The starting design is a 116-residue nanobody (VHH) modeled against the flagellar protein FliJ from Thermaceae, possibly a single domain of it. Both the complexes and the binding outcomes described here are computed, not measured.

Target: MWFFAARKPLEEAEVERRLILLKTQVEARLHRLEARLLSRRQALEQALGEFRKNLAHLEVLHQEERYPQGVLTPAIERERLRIAQLEAELKALTERFAARRARLYSEARRKGARLGAKESRLNELWCLEVKDEPVAHS

Starting design: EVKLVESGGGLVQPGGSLRLSCAASGSLSSLYVVGWYRQTPGKQRDLVADISRSGVTNYGDSVKGRFTISRDNTKNTVYLQMNSLKPEDTAVYYCYGDDKDMDEYWGQGTQVTVSS

The two are predicted to dock like this:
Amino acid sequence: MWFFAARKPLEEAEVERRLILLKTQVEARLHRLEARLLSRRQALEQALGEFRKNLAHLEVLHQEERYPQGVLTPAIERERLRIAQLEAELKALTERFAARRARLYSEARRKGARLGAKESRLNELWCLEVKDEPVAHS
Amino acid sequence: EVKLVESGGGLVQPGGSLRLSCAASGSLSSLYVVGWYRQTPGKQRDLVADISRSGVTNYGDSVKGRFTISRDNTKNTVYLQMNSLKPEDTAVYYCYGDDKDMDEYWGQGTQVTVSS
């Protein structure tokens, strides 16, 4: 027992009030992150569409032999590299967002636990995705 | 940790131009997305423009065609060229960036005032 005891636990009603405020803050941050995800995805998809269109045009010109062999090759390779970079960025975007959300939830759960919230309540508010159960009933 | 510092704000007449700069204290190349948001009193920060490490730009609808974002990793600086300014562009402009983990970095803001 601490002689200078730790701060008294908050009453259950006060814990709940502070959890609701925290929930509101987390939801606001997540909403902003989601808006950026969608906006960035749209920009990437638009850019990818333009680069794929350019590549297709260059490949037609190359196949038609309108230019000496090798003249278009650097441009074709450049477009393919750009497309690959954008594809990787687009693929990773949702995965990065999910990882960020999980970290945001983990931090919120730690703050809630410090307030005295029960684990069951924290799970209701910020459930971390768990993919540990096999398909038991396929 | 990256620190972002804005400069170039000020007072300008409608139709005028300003160029905002954002200097990064760390490597700008560590940021996956960098750009600008703006905020008027009582409102949320709105996207103005951003640019990814791959060079893909994204603009808010109200500034498309008038503003241009660019990124110079060798100078560790992001620029926002603002042309054809309108009174509606009056706001505090914040430099913004995120890293590979989507951790956010914000500047302190610079005031832009467009007044007739």

Numbering is sequential along each chain, not by an antibody scheme. The nanobody lies across an arginine-rich helical surface. Its CDR2 sits by target Arg40, Glu89 and a nonpolar patch of Ala43, Leu44, Ala47 and Leu86, while CDR3 meets target Arg36, Arg96, Arg100 and Arg103. Each mutant is built on the best design so far, called the baseline.

## Mutant 1: Tyr32→Asp/Val56→Thr

Binder Tyr32 in CDR1 rests against target Arg96. Val56 in CDR2 covers the nonpolar patch, its backbone hydrogen-bonded to target Arg40. Relative to the baseline, this mutant is predicted to bind far worse. It has no reliable modeled placement, so new contacts are unknown. Losing the aromatic ring could be costly, as could bringing a hydroxyl to a greasy surface.

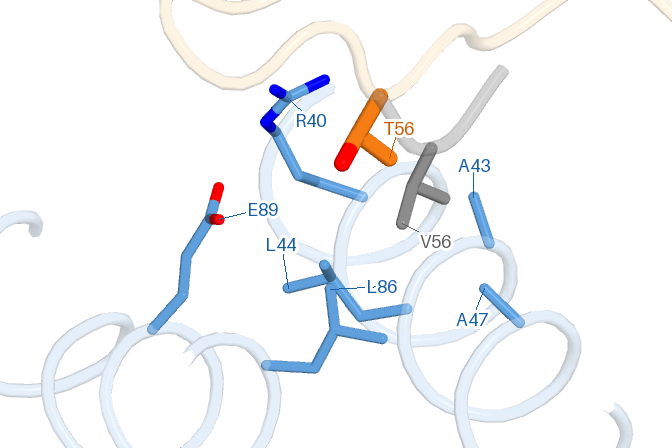
Val56→Thr by target Arg40, Ala43, Leu44, Ala47 and Leu86, with the old side chain gray, the new one orange and target residues blue. In every panel, a dashed line is a polar contact in that particular model; only those that persist from model to model count as bonds in the text.

## Mutant 2: Thr57→Trp/Asn58→Lys

In CDR2, Thr57 grazes target Arg40 and Ala43, while Asn58 hydrogen-bonds to target Ser39 and lies against Ala43. The predicted outcome is a less stable complex. Trp57 finds no lasting contact, Lys58 only skims the target, and framework Tyr37 loses its hydrogen bond to target Arg36. A long, positive lysine may be a poor substitute for the short amide beside Ser39.

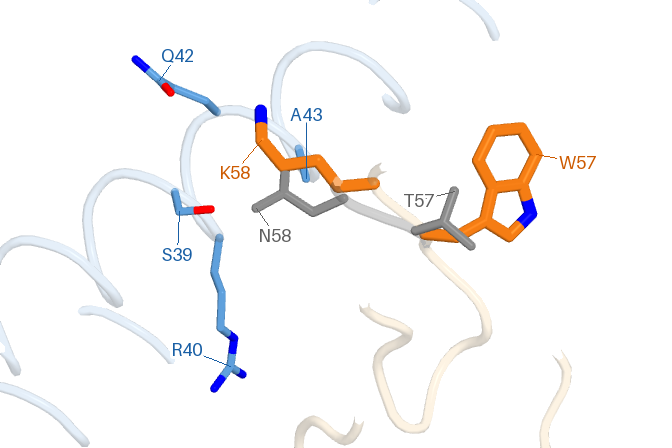
Thr57→Trp/Asn58→Lys with target Ser39, Arg40, Gln42 and Ala43.

## Mutant 3: Lys100→Glu/Met102→Ala

In CDR3, the Lys100 backbone hydrogen-bonds to target Arg96, and Met102 nestles against target Arg96, Phe97 and Arg100. Following these replacements, the target is expected to be bound worse than by the baseline. Glu100 hardly reaches Arg96. Ala102 retains only Arg100, adding a backbone hydrogen bond, and binder Asp103 loses its salt bridge to that arginine. The loss of methionine's long nonpolar side chain is a plausible cause.

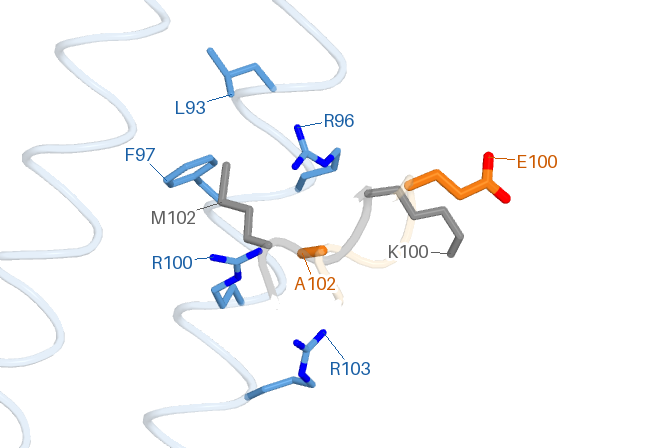
Lys100→Glu/Met102→Ala with target Arg96, Phe97, Arg100 and Arg103.

## Mutant 4: Ser52→Arg/Ser54→Asn

In CDR2, Ser52 lightly touches target Arg40 and Glu89. Ser54 hydrogen-bonds to Glu89 and, through the backbone, to target Arg82. Compared with the baseline, this mutant is expected to bind far worse. No dependable arrangement emerges. An arginine may crowd and repel target Arg40, and asparagine may fit poorly where the hydroxyl was.

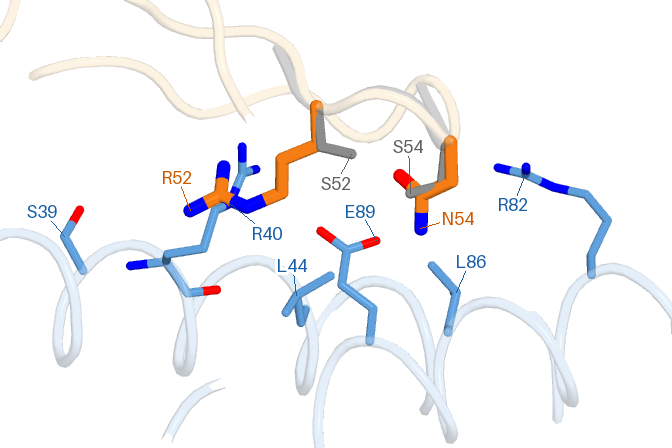
Ser52→Arg/Ser54→Asn laid onto the baseline's pose, with target Arg40, Arg82, Leu86 and Glu89.

## Mutant 5: Asp50→Trp/Asp99→Glu

Asp50 in CDR2 forms a salt bridge with target Arg40, and Asp99 in CDR3 makes a backbone hydrogen bond to target Arg96. The replacements are predicted to destabilize the complex. Glu99 keeps the backbone bond, while Trp50 leans on Arg40 and Ala43. Target Arg36 exchanges binder Tyr37 and Tyr96 for Asp98 and Met102. The ring's packing seemingly does not repay the lost charge pair.

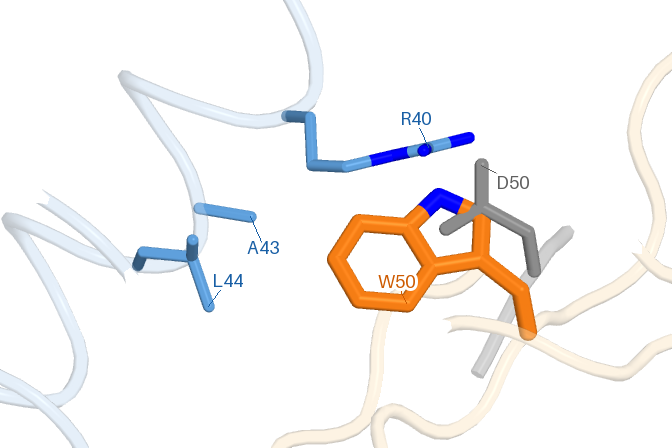
Asp50→Trp with target Arg40, Ala43 and Leu44.

## Mutant 6: Asp103→Asn/Glu104→Thr

These CDR3 acids form salt bridges, Asp103 with target Arg100 and Arg103, and Glu104 with target Arg36. With both replaced, the target is predicted to be held less tightly. Asn103 just brushes Arg100, and Thr104 hydrogen-bonds to Arg36, which gains a salt bridge from binder Asp98 but loses Tyr37. Removing both charges likely weakens the match to this positive surface.

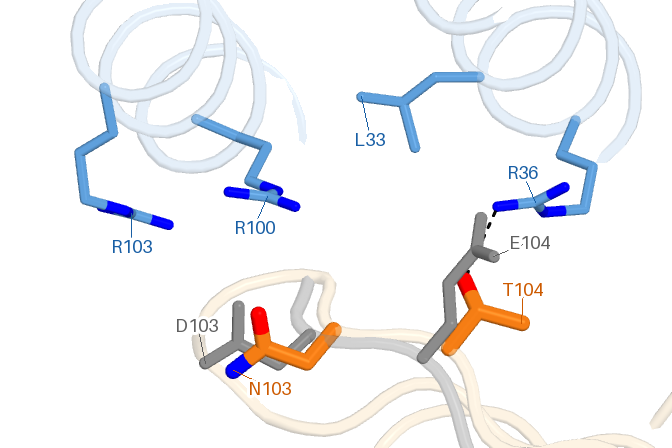
Asp103→Asn/Glu104→Thr with target Arg36, Arg100 and Arg103.

## Mutant 7: Asp50→Gly/Tyr96→Asp

Binder Asp50 pairs with target Arg40, and binder Tyr96 in CDR3 lies against target Arg36. Against the baseline, this mutant is predicted to bind far worse. Its position on the target is uncertain. Glycine cannot make the salt bridge, and aspartate lacks tyrosine's broad face, so either loss could be responsible.

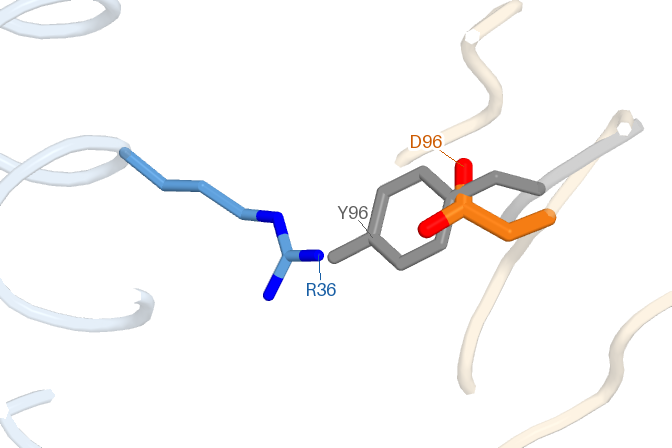
Tyr96→Asp laid onto the baseline's pose, with target Arg36.

## Mutant 8: Val33→Phe/Asp103→Gly

Val33 in CDR1 makes glancing contact with target Arg40, and Asp103 bridges target Arg100 and Arg103. The computed outcome is a complex of about the same stability, so the baseline stays. Phe33 presses against target Arg40 and Leu93, Gly103 has no consistent contact, and binder Ser54 adds a backbone hydrogen bond to target Glu89. The new packing may offset the lost salt bridges, or those bridges may matter little.

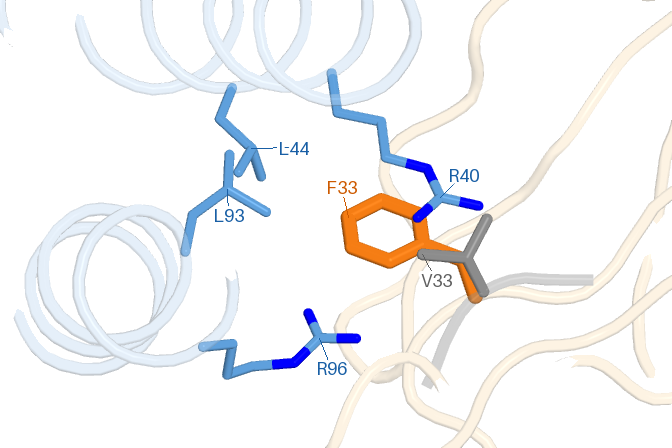
Val33→Phe with target Arg40, Leu44, Leu93 and Arg96.

## Mutant 9: Ser52→Asp/Glu104→Asp

Binder Ser52 grazes target Arg40 and Glu89, while Glu104 pairs with target Arg36. After these replacements, the target is predicted to be bound better, and this mutant becomes the baseline.

Asp104 preserves the Arg36 salt bridge. Asp52 packs against Arg40 and forms a salt bridge with it, despite lying near the like-charged Glu89. Binder Arg53 now pairs with Glu89, while the Ser54–Glu89 and Tyr37–Arg36 hydrogen bonds disappear. The added charge pairs may explain the gain, though neither replacement is tested alone.

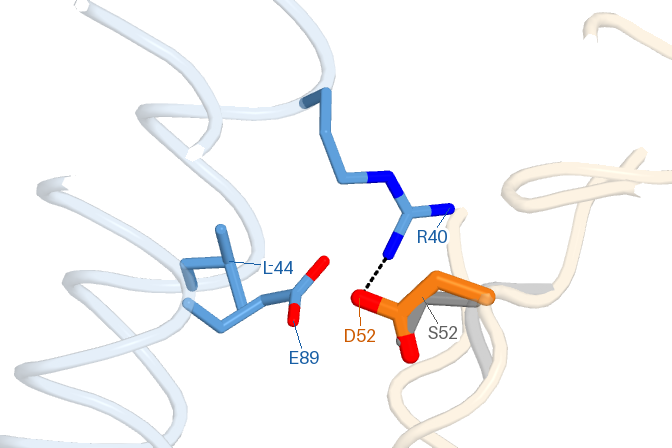
Ser52→Asp with target Arg40, Leu44 and Glu89.

## Mutant 10: Asn58→Pro/Asp101→Asn

Binder Asn58 hydrogen-bonds to target Ser39 and contacts Ala43. In the current baseline, Asp101 of CDR3 only skims target Arg100 and Arg103. Relative to that design, the mutant is predicted to bind worse. Asn101 makes a backbone hydrogen bond to Arg103. Pro58 rests on target Arg40 and Ala43 but cannot bond to Ser39, and binder Val56 slips off target Ala47. As with lysine, losing the Ser39 bond may contribute.

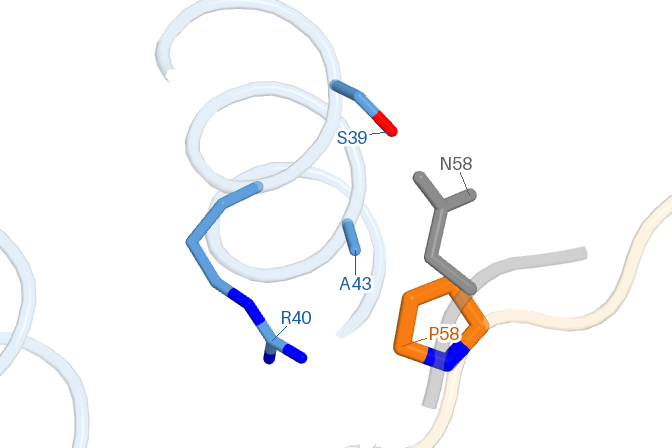
Asn58→Pro with target Ser39, Arg40 and Ala43.

## Mutant 11: Tyr32→Lys/Asp50→Ile

Binder Tyr32 lies against target Arg96, and Asp50 pairs with target Arg40. The predicted effect is a strongly destabilized complex. The model settles on no trustworthy placement. Lysine would put positive charge near Arg96 and, like the earlier aspartate, removes the ring, while isoleucine offers Arg40 no counter-charge.

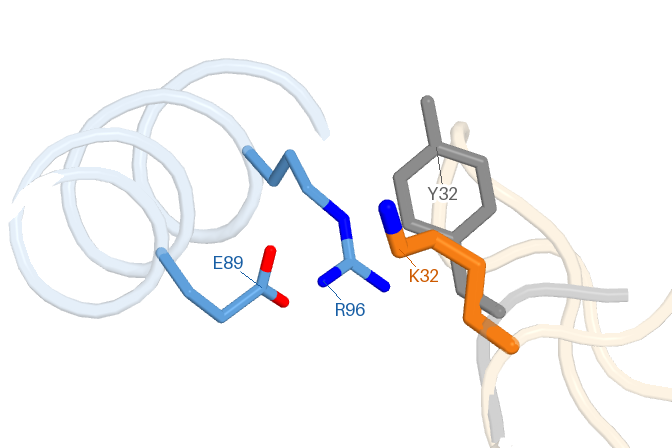
Tyr32→Lys with target Glu89 and Arg96.

## Mutant 12: Asp98→Glu/Lys100→Ser

Both CDR3 residues engage target Arg96 in the baseline, Asp98 by a salt bridge and Lys100 by a backbone hydrogen bond. Following the change, the target is expected to be bound about as well as before, and the baseline is kept. Glu98 pairs with both Arg96 and target Arg36, Ser100 keeps the backbone bond, and binder Asp52 no longer sits close to target Glu89. Preserving the acid and the backbone contact appears sufficient.

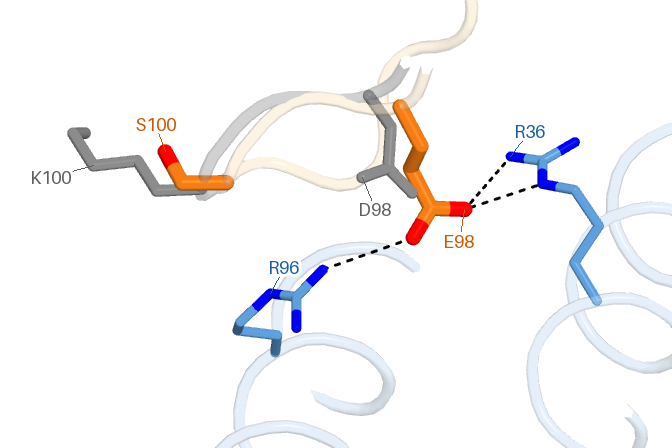
Asp98→Glu/Lys100→Ser with target Arg36 and Arg96.

## Mutant 13: Asp50→Tyr/Ser54→Lys

Binder Asp50 holds its salt bridge to target Arg40, while Ser54 now only brushes target Leu86 and Glu89. Next to the baseline, this mutant is expected to bind far worse. It cannot be placed with confidence. The acid facing Arg40 is again missing, and lysine may be too long for position 54 despite the nearby Glu89.

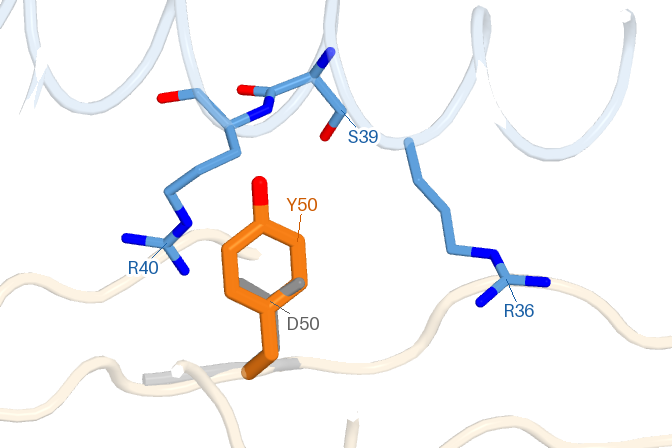
Asp50→Tyr laid onto the baseline's pose, with target Arg36, Ser39 and Arg40.

## Mutant 14: Ser54→Asp/Asp98→Asn

Binder Ser54 sits at the edge of target Leu86 and Glu89, and Asp98 pairs with target Arg96. The modeled result is a much less stable complex. Asp54 lies against Leu86, and Asn98 has no persistent contact. Binder Met102 gains target Leu93 and Asp52 moves clear of Glu89, evidently without compensating. Likely costs are the lost salt bridge and an acid placed beside a leucine and a glutamate.

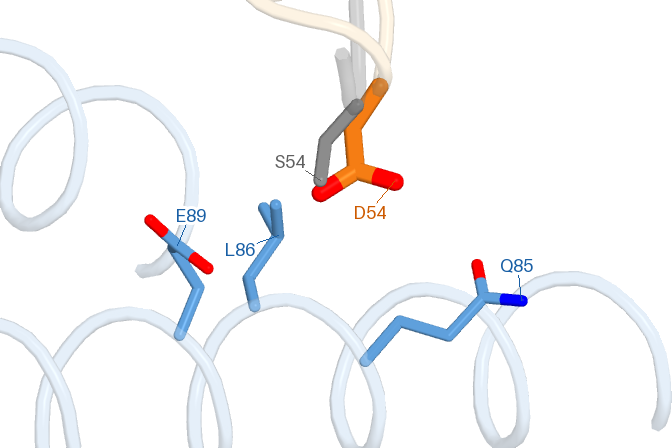
Ser54→Asp with target Gln85, Leu86 and Glu89.

## Mutant 15: Val33→Thr/Ser54→Thr

Binder Val33 grazes target Arg40, and Ser54 grazes target Leu86 and Glu89. With these replacements, the target is predicted to be bound better than by the baseline, and both are carried forward.

Thr33 still hardly touches Arg40, and binder Tyr96 loses a hydrogen bond to target Arg36. Thr54 fits against target Gln85, Leu86 and Glu89, with a backbone hydrogen bond to Arg82. Threonine keeps serine's hydroxyl and adds a methyl, which may fill this spot better, though a contribution from Thr33 cannot be excluded.

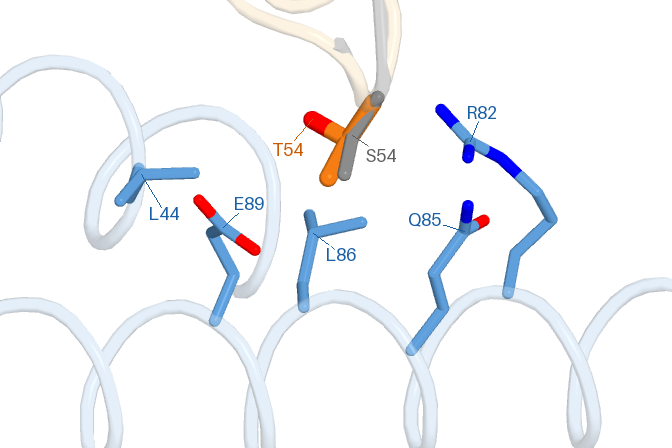
Ser54→Thr with target Arg82, Gln85, Leu86 and Glu89.

## The resulting design

The best design overall is mutant 15, carrying Val33→Thr/Ser52→Asp/Ser54→Thr/Glu104→Asp. It is predicted to bind far better than the starting design, with a confidently modeled interface.

Final design: EVKLVESGGGLVQPGGSLRLSCAASGSLSSLYTVGWYRQTPGKQRDLVADIDRTGVTNYGDSVKGRFTISRDNTKNTVYLQMNSLKPEDTAVYYCYGDDKDMDDYWGQGTQVTVSS

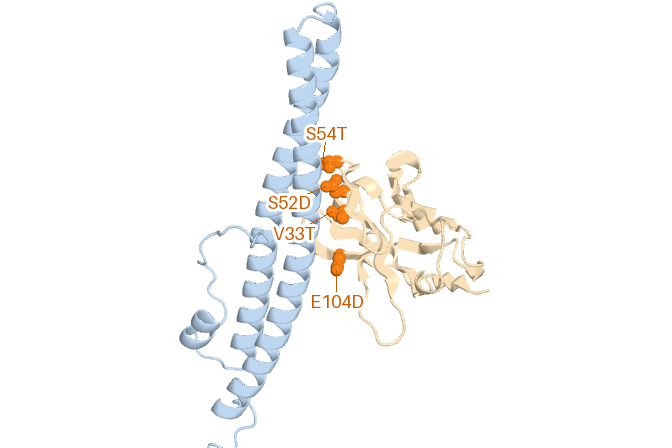
The whole final complex, with the target pale blue, the binder pale orange and side chains that differ from the start as orange spheres.

## What the target wants

The predictions favor short acids facing the target's arginines: binder Asp50 and Asp52 at Arg40, Asp104 at Arg36, and Asp98, or a glutamate there, at Arg96. Binder Arg53 answers the target's Glu89. Asp103 also forms salt bridges but appears dispensable, at least alongside Phe33.

Around these charges, the models favor close packing: binder Tyr32 on target Arg96, Met102 on Arg96, Phe97 and Arg100, Val56 on the nonpolar patch, and a small threonine at position 54 against Leu86. Binder Asn58 supplies a hydrogen bond to target Ser39. Binder positions 99 to 101 bond through the backbone, so their side chains may be freer to vary.

Because replacements come in pairs, what to avoid is inferred from patterns. Every mutant lacking Asp50 is predicted to bind worse, as is every one that replaces Tyr32 or Asn58, or puts asparagine, aspartate or lysine at position 54. The predictions also argue against shrinking Met102, neutralizing Asp98, or adding positive charge near target Arg40.